# Design review: a nanobody against a Listeria ImmA/IrrE metallo-endopeptidase

The target was an ImmA/IrrE family metallo-endopeptidase from Listeria monocytogenes, possibly a single domain of it.

Target sequence: MEMSEYIQQQIKKLVNIHETRNPFIIAKEKRILVLKEDLGEVYGYYNRVNRIKMIHLNNRFPEERQLFTCAHELCHALIHHDENTPQLSKQTIVSEWKVEKEANYFATQLLIDESHLEHYIDTIDKIISFYGLPEEMKKYL

Starting binder, a 115-residue nanobody: EVQLVESGGGLVQAGESLRLSCAASGSIKYYNLIGWYRQPPGKQREGVAAIFIESLTTYAESVKGRFAISKANAKNTVYLQMNSLRPEDTAVYYCKVKYKRGSYWGQGTQVTVSS

A model of the two together, with the target as the first chain:
Amino acid sequence: MEMSEYIQQQIKKLVNIHETRNPFIIAKEKRILVLKEDLGEVYGYYNRVNRIKMIHLNNRFPEERQLFTCAHELCHALIHHDENTPQLSKQTIVSEWKVEKEANYFATQLLIDESHLEHYIDTIDKIISFYGLPEEMKKYL
Amino acid sequence: EVQLVESGGGLVQAGESLRLSCAASGSIKYYNLIGWYRQPPGKQREGVAAIFIESLTTYAESVKGRFAISKANAKNTVYLQMNSLRPEDTAVYYCKVKYKRGSYWGQGTQVTVSS
Repeated sequence: MEMSEYIQQQIKKLVNIHETRNPFIIAKEKRILVLKEDLGEVYGYYNRVNRIKMIHLNNRFPEERQLFTCAHELCHALIHHDENTPQLSKQTIVSEWKVEKEANYFATQLLIDESHLEHYIDTIDKIISFYGLPEEMKKYL
Repeated sequence: EVQLVESGGGLVQAGESLRLSCAASGSIKYYNLIGWYRQPPGKQREGVAAIFIESLTTYAESVKGRFAISKANAKNTVYLQMNSLRPEDTAVYYCKVKYKRGSYWGQGTQVTVSS
């Protein structure tokens, strides 16, 4: 992961400032609106209207998918804010586009806080389940 | 600054149930992790069950299907329902939360399961 050092530095800064890895709390403290709505088969997306940053989450999906999607779109809101970013979906979650790979890495690294070690979670499959990560995120572990 | 008080422990027979409670001094809605841990006699403390960010639950293999973690945000209380108890579940049970940069532990409550 050639961008891994930069993304990890950004995560360290966020955790230092907000004292949490919870993307919903970070978004709130950064004044990013989080809207839950029916988006069909789209997991979520980021947009900005009149300088208001918005993360849109699909309330048709389980809470763990909404959690990961929020973390993914938070990366767009904070790091990719001047770029056109795609909607996250089953099809785009495996995208090789740089901004999507960075957002997937960001979300995975933000959510994994090592708490799983205290619960004897020691396999990649169990780590994925513990943090509610999509199966496709295994490659970032 | 987060204070946790466990209750509900005691002596029970194998096969019976207990419900542990953990009362928190602050709002539990925003805790990053809420967990139950236990320390069996002569052994290290081990994780039993956890809620990660709001609703993601995890269980130790030894308690799956028998124990259930839950929370009531309005009561700032976390629960561990323990069914089909076995003598090997005998331990001091601790509540732990991660909030902001801190980890906070309760004092522990003894659970003893006799055969």

Numbering is sequential along each chain. The site on the target comprised a helix and loop region from V15 to E29, a helical patch at E63, E64 and L67, an acid-rich stretch from L111 to I121, and the surface around F130 and Y131. All structures and outcomes described here were computed from models of the interface, not measured. Each candidate was compared with its parent sequence, the best design at that point.

## 1. Y30->R and Y99->K

In CDR1, Y30 rested against target I25, while Y99 in CDR3 had no stable partner. The binder bearing both mutations was predicted to outperform the start and became the parent sequence.

R30 kept the I25 contact, formed a salt bridge with target E29, and hydrogen-bonded to the H18 backbone and, through its own backbone, to T20. K99 only grazed target E19. Charge pairing plausibly helped, although neither mutation was tested alone.

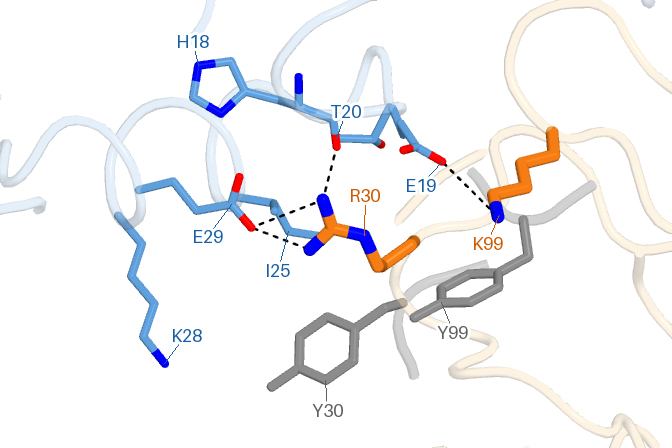
Y30->R and Y99->K, with old side chains gray, new ones orange, and target residues including H18, E19, I25 and E29 blue. Only one of the repeated predictions is pictured each time, with dashes for its possible hydrogen bonds; the description keeps to bonds found in a majority of the models.

## 2. A50->V and F52->M

In CDR2, A50 brushed target H119, and F52 lay against target L111 and Y131. In terms of binding, these mutations presumably made the binder inferior to the parent sequence.

V50 pressed against H119, while M52 left L111 and met target S115, F130 and Y131. Binder N32, L33 and L56 each lost a contact, suggesting that the pair unsettled the surrounding fit.

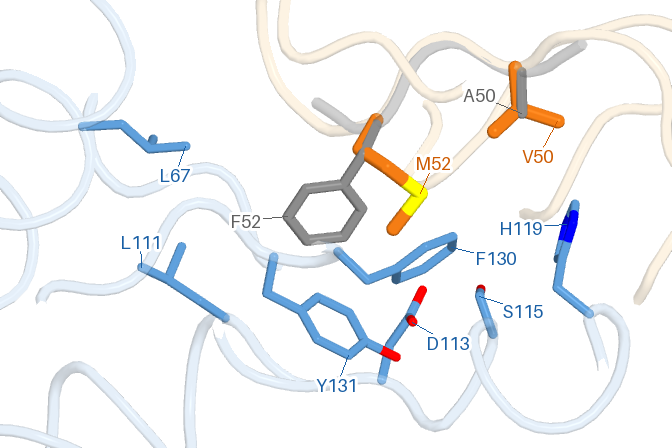
A50->V and F52->M near target L111, S115, H119, F130 and Y131.

## 3. S55->N and T58->V

In CDR2, S55 hydrogen-bonded to target E63, and T58 leaned on target F130. Incorporating these mutations was predicted to reduce affinity.

N55 kept the bond, and V58 touched target H119 as well as F130. Those contacts did not explain the decline, though binder N32 lost its hydrogen bond to target D113.

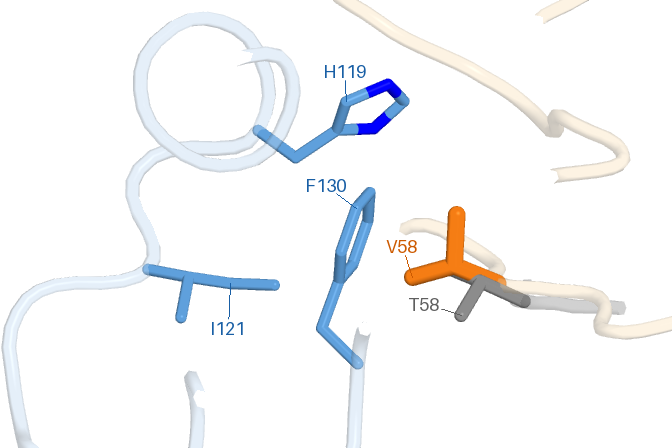
T58->V beside target H119, I121 and F130.

## 4. R30->Y and K98->R

R30 engaged target H18, T20, I25 and E29, while K98 in CDR3 bonded to the backbone of target D113. The modelled effect of the pair was to weaken binding.

Y30 retained T20 and I25 but lost H18 and offered E29 only a hydrogen bond. R98 paired with target E118. That new salt bridge may not have offset the one surrendered at E29.

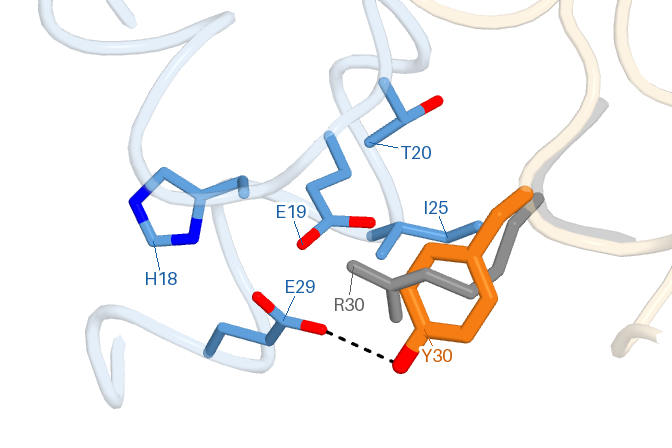
R30->Y beside target H18, T20, I25 and E29.

## 5. K29->R and T58->R

K29 in CDR1 skimmed target N22 and I25, and T58 sat against target F130. The binder bearing both arginines was predicted to perform like the parent sequence, which was retained.

R29 lay against I25 and bonded to N22 through its backbone. R58 hydrogen-bonded to the target backbone at S129 and F130. The cost of ordering and desolvating long, charged side chains may have cancelled these gains.

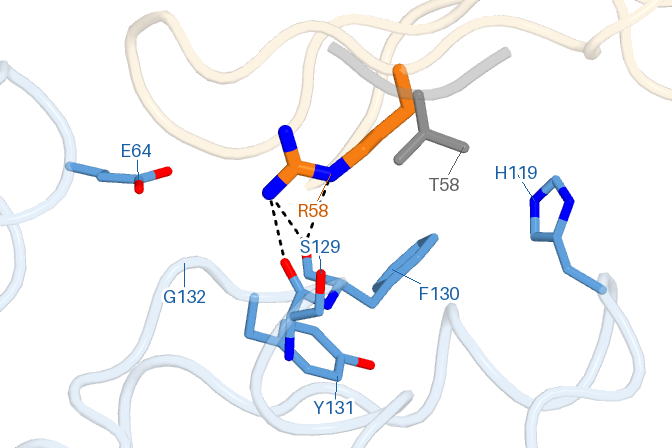
T58->R near target S129, F130 and Y131.

## 6. F52->I and I53->N

F52 contacted target L111 and Y131, and its CDR2 neighbor I53 contacted target N22. In predicted binding, this candidate was far inferior to the parent sequence.

It could not be placed reliably on the target. Removing an aromatic ring while making the adjacent residue polar may have stripped away too much hydrophobic surface.

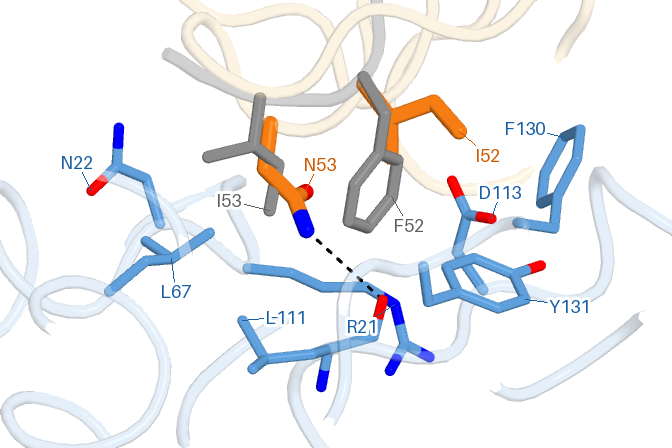
F52->I and I53->N with target N22, L67, L111 and Y131.

## 7. R30->N and S55->N

R30 reached target H18, T20, I25 and E29, and S55 bonded to target E63. Incorporating the two asparagines was expected to lower affinity.

N30 kept only I25, and N55 scarcely reached E63. Short, neutral asparagine could not reproduce the arginine's salt bridge, but losses at either position might have contributed.

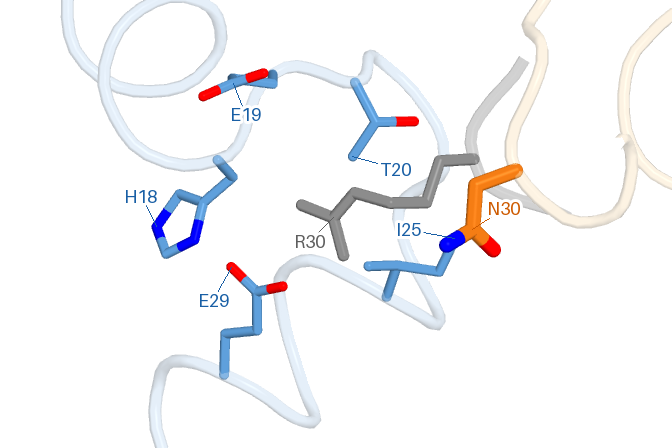
R30->N beside target H18, T20, I25 and E29.

## 8. K98->L

K98 donated a hydrogen bond to the backbone of target D113. What leucine did to computed binding was weaken it greatly.

No trustworthy bound arrangement emerged. With target D113, E114 and E118 nearby, the likely problem was putting a nonpolar side chain where a positive charge had complemented an acidic surface.

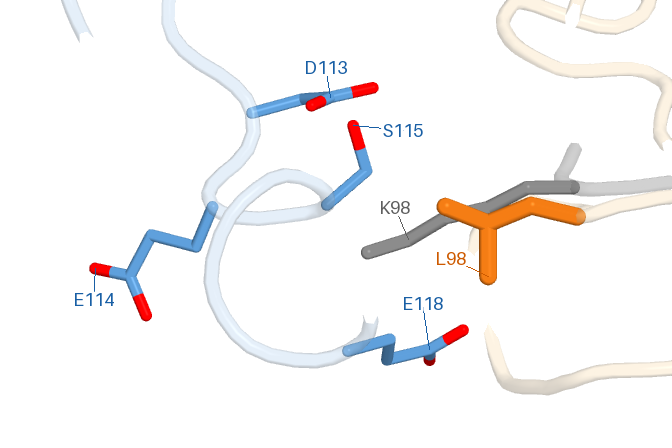
K98->L with target D113, E114, S115 and E118.

## 9. N32->Y and S55->D

N32 in CDR1 nestled against target R21 and hydrogen-bonded to its backbone and to target D113. S55 bonded to target E63. The binder bearing both mutations was predicted to fall far short of the parent sequence.

Its position on the target was uncertain. Tyrosine may have been too bulky, aspartate may have repelled E63, or both.

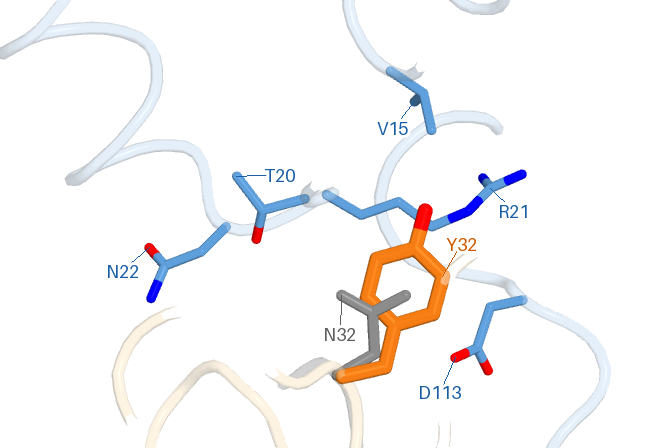
N32->Y, laid onto the parent sequence's pose, near target T20, R21, N22 and D113.

## 10. K100->V

K100 in CDR3 touched target V15. For binding, valine presumably made the candidate superior to the parent sequence, and it was carried forward.

V100 fitted against target V15, E19 and T20, and binder K98 gained a hydrogen bond to target S115. A compact, branched side chain probably filled this spot better than flexible lysine.

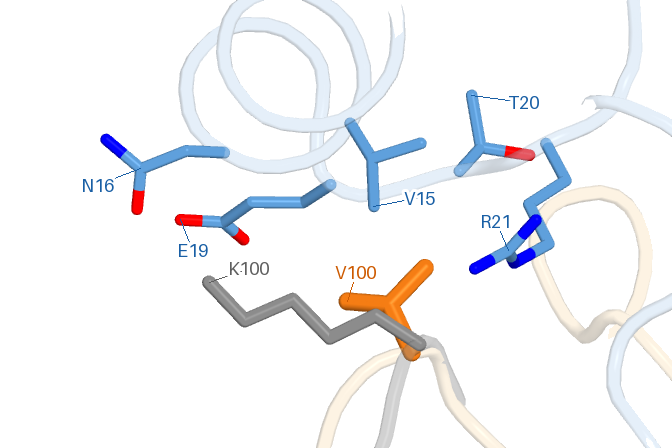
K100->V beside target V15, E19 and T20.

## 11. F52->W and L56->I

In CDR2, F52 rested on target L111 and Y131, and L56 on target E64 and Y131. Incorporating both mutations was predicted to boost affinity greatly, and this candidate became the parent sequence.

W52 kept both contacts, extended to target I112 and D113, and hydrogen-bonded to the L111 backbone. I56 met target E64, L67 and G132. Binder K98 traded its D113 backbone bond for a salt bridge with target E118. Tryptophan's larger ring and NH donor plausibly suited this partly polar surface, although isoleucine may have shared in the gain.

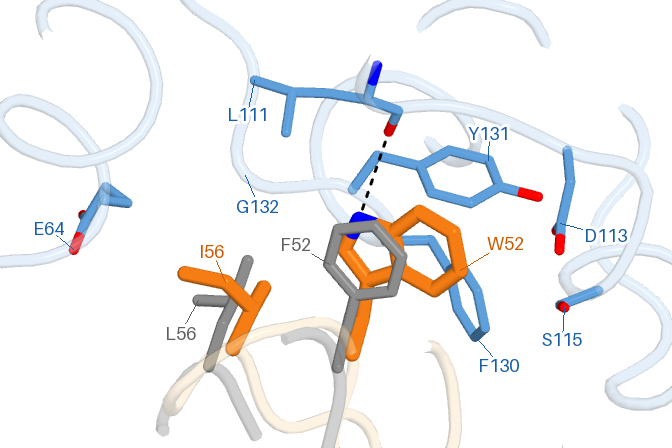
F52->W and L56->I near target E64, L111, D113, Y131 and G132.

## 12. W52->F and K98->R

W52 covered target L111, I112, D113 and Y131. K98 formed salt bridges with target E114 and E118 and bonded to S115. The predicted effect of mutating both was weaker binding.

F52 kept only its packing with L111 and Y131. R98 remained well connected, pairing with D113 and E118, so the smaller ring and missing backbone bond offered the likelier, though unisolated, explanation.

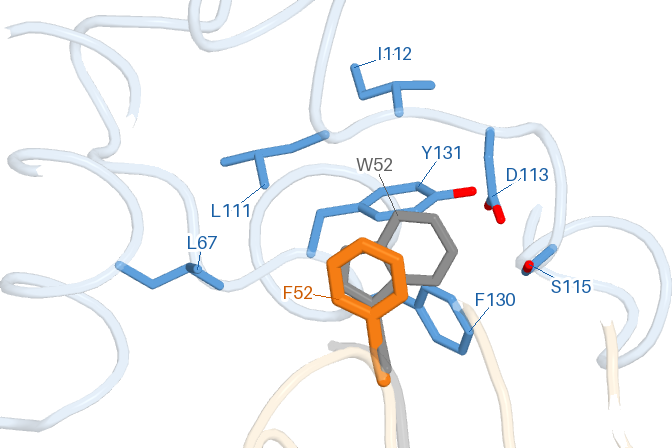
W52->F beside target L111, I112, D113 and Y131.

## 13. E54->V

E54 in CDR2 hydrogen-bonded to target N22 and lay against N22 and F24. The binder bearing valine underperformed the parent sequence in the predictions.

V54 retained only F24, and binder I53 lost touch with target L67. Glutamate's reach and ability to accept a hydrogen bond probably helped seat the loop.

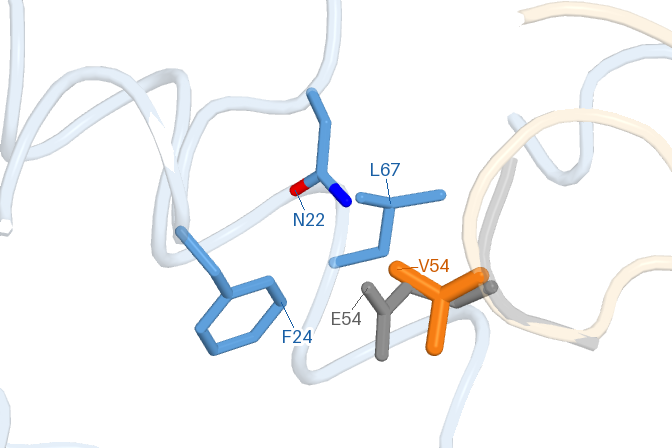
E54->V near target N22, F24 and L67.

## 14. K96->P and R101->N

In CDR3, K96 formed a salt bridge with target E118, and R101 hydrogen-bonded to target N16. In modelled binding, these mutations left the candidate far inferior to the parent sequence.

Neither new residue held a lasting contact, and binder E54 and I56 lost contacts too. Beyond the removal of two positive charges, proline may have distorted the base of CDR3.

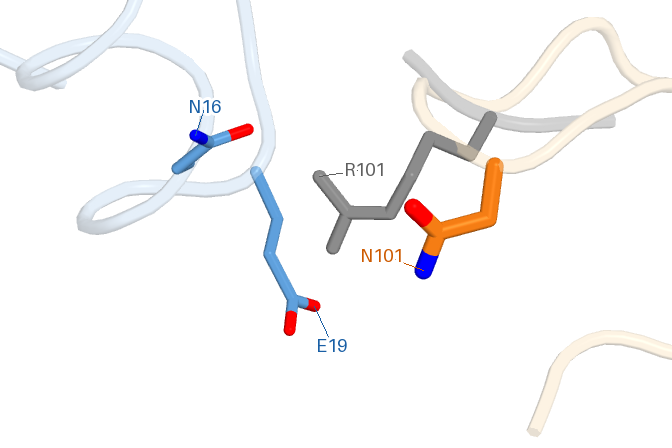
R101->N with target N16 and E19.

## 15. R30->Q and I53->V

R30 contacted target H18, T20, I25 and E29, while I53 sat among target R21, N22 and L67. Incorporating this pair was predicted to reduce affinity.

Q30 merely brushed target E19 and T20, V53 lost R21, and binder E54 lost its bond to N22. Both replacements may have been too short, and glutamine also lacked the charge to pair with E29.

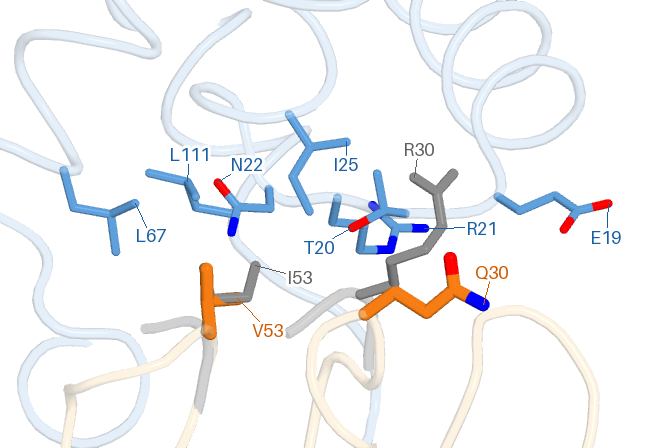
R30->Q and I53->V near target T20, R21, N22, I25 and L67.

## 16. W52->F and V100->A

W52 engaged target L111, I112, D113 and Y131, and V100 touched target V15, E19 and T20. What these mutations did to predicted binding was weaken it.

F52 lost I112, D113 and the L111 backbone bond, while A100 no longer reached V15. Binder K98 also lost its salt bridge to target E118. The smaller side chains probably left their sites underfilled.

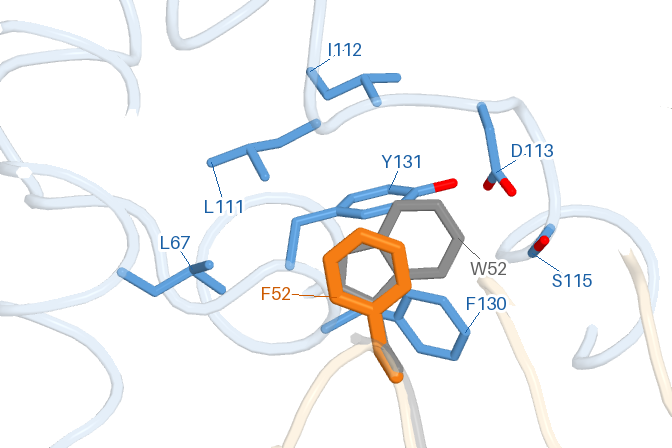
W52->F with target L111, I112, D113 and Y131.

## The final design and the target's preferences

The best design was candidate 11, carrying Y30->R, F52->W, L56->I, Y99->K and K100->V. It was predicted to bind far better than the start, with a confidently modelled interface.

Final sequence: EVQLVESGGGLVQAGESLRLSCAASGSIKRYNLIGWYRQPPGKQREGVAAIWIESITTYAESVKGRFAISKANAKNTVYLQMNSLRPEDTAVYYCKVKKVRGSYWGQGTQVTVSS

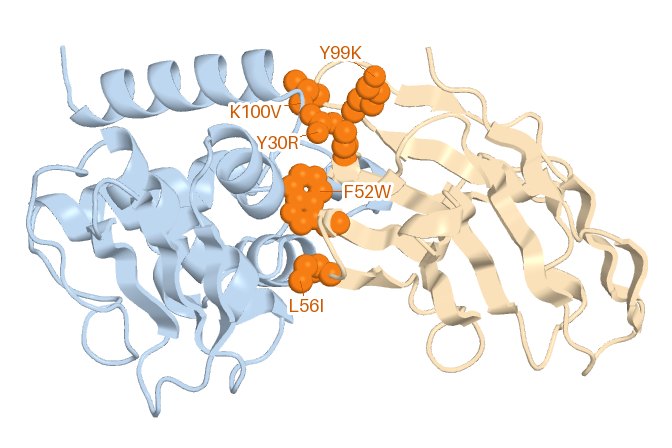
The final complex, with the target pale blue, the binder pale orange and side chains that differ from the start as orange spheres.

The predictions favored a hydrophobic CDR2 center, with W52 against target L111 and Y131 and bonded to the L111 backbone, flanked by I53 and I56 on target L67. Around it they favored complementary charges: binder R30 facing target E29, and binder K96 and K98 facing the acidic stretch around target E118. Binder N32, E54, S55 and R101 supplied hydrogen bonds, while Y37 and T58 met target H119 and F130.

Single mutations gave the clearest evidence, supporting glutamate over valine at binder position 54, lysine over leucine at 98, and valine over lysine at 100. The other preferences rested on paired mutations and were less certain.

The predictions disfavored candidates with a neutral residue at 30 or a smaller one at 52, and extra arginines at 29 and 58 brought no benefit. They argued most strongly against leucine at 98 and against the pairs that put isoleucine and asparagine at 52 and 53, tyrosine and aspartate at 32 and 55, or proline and asparagine at 96 and 101.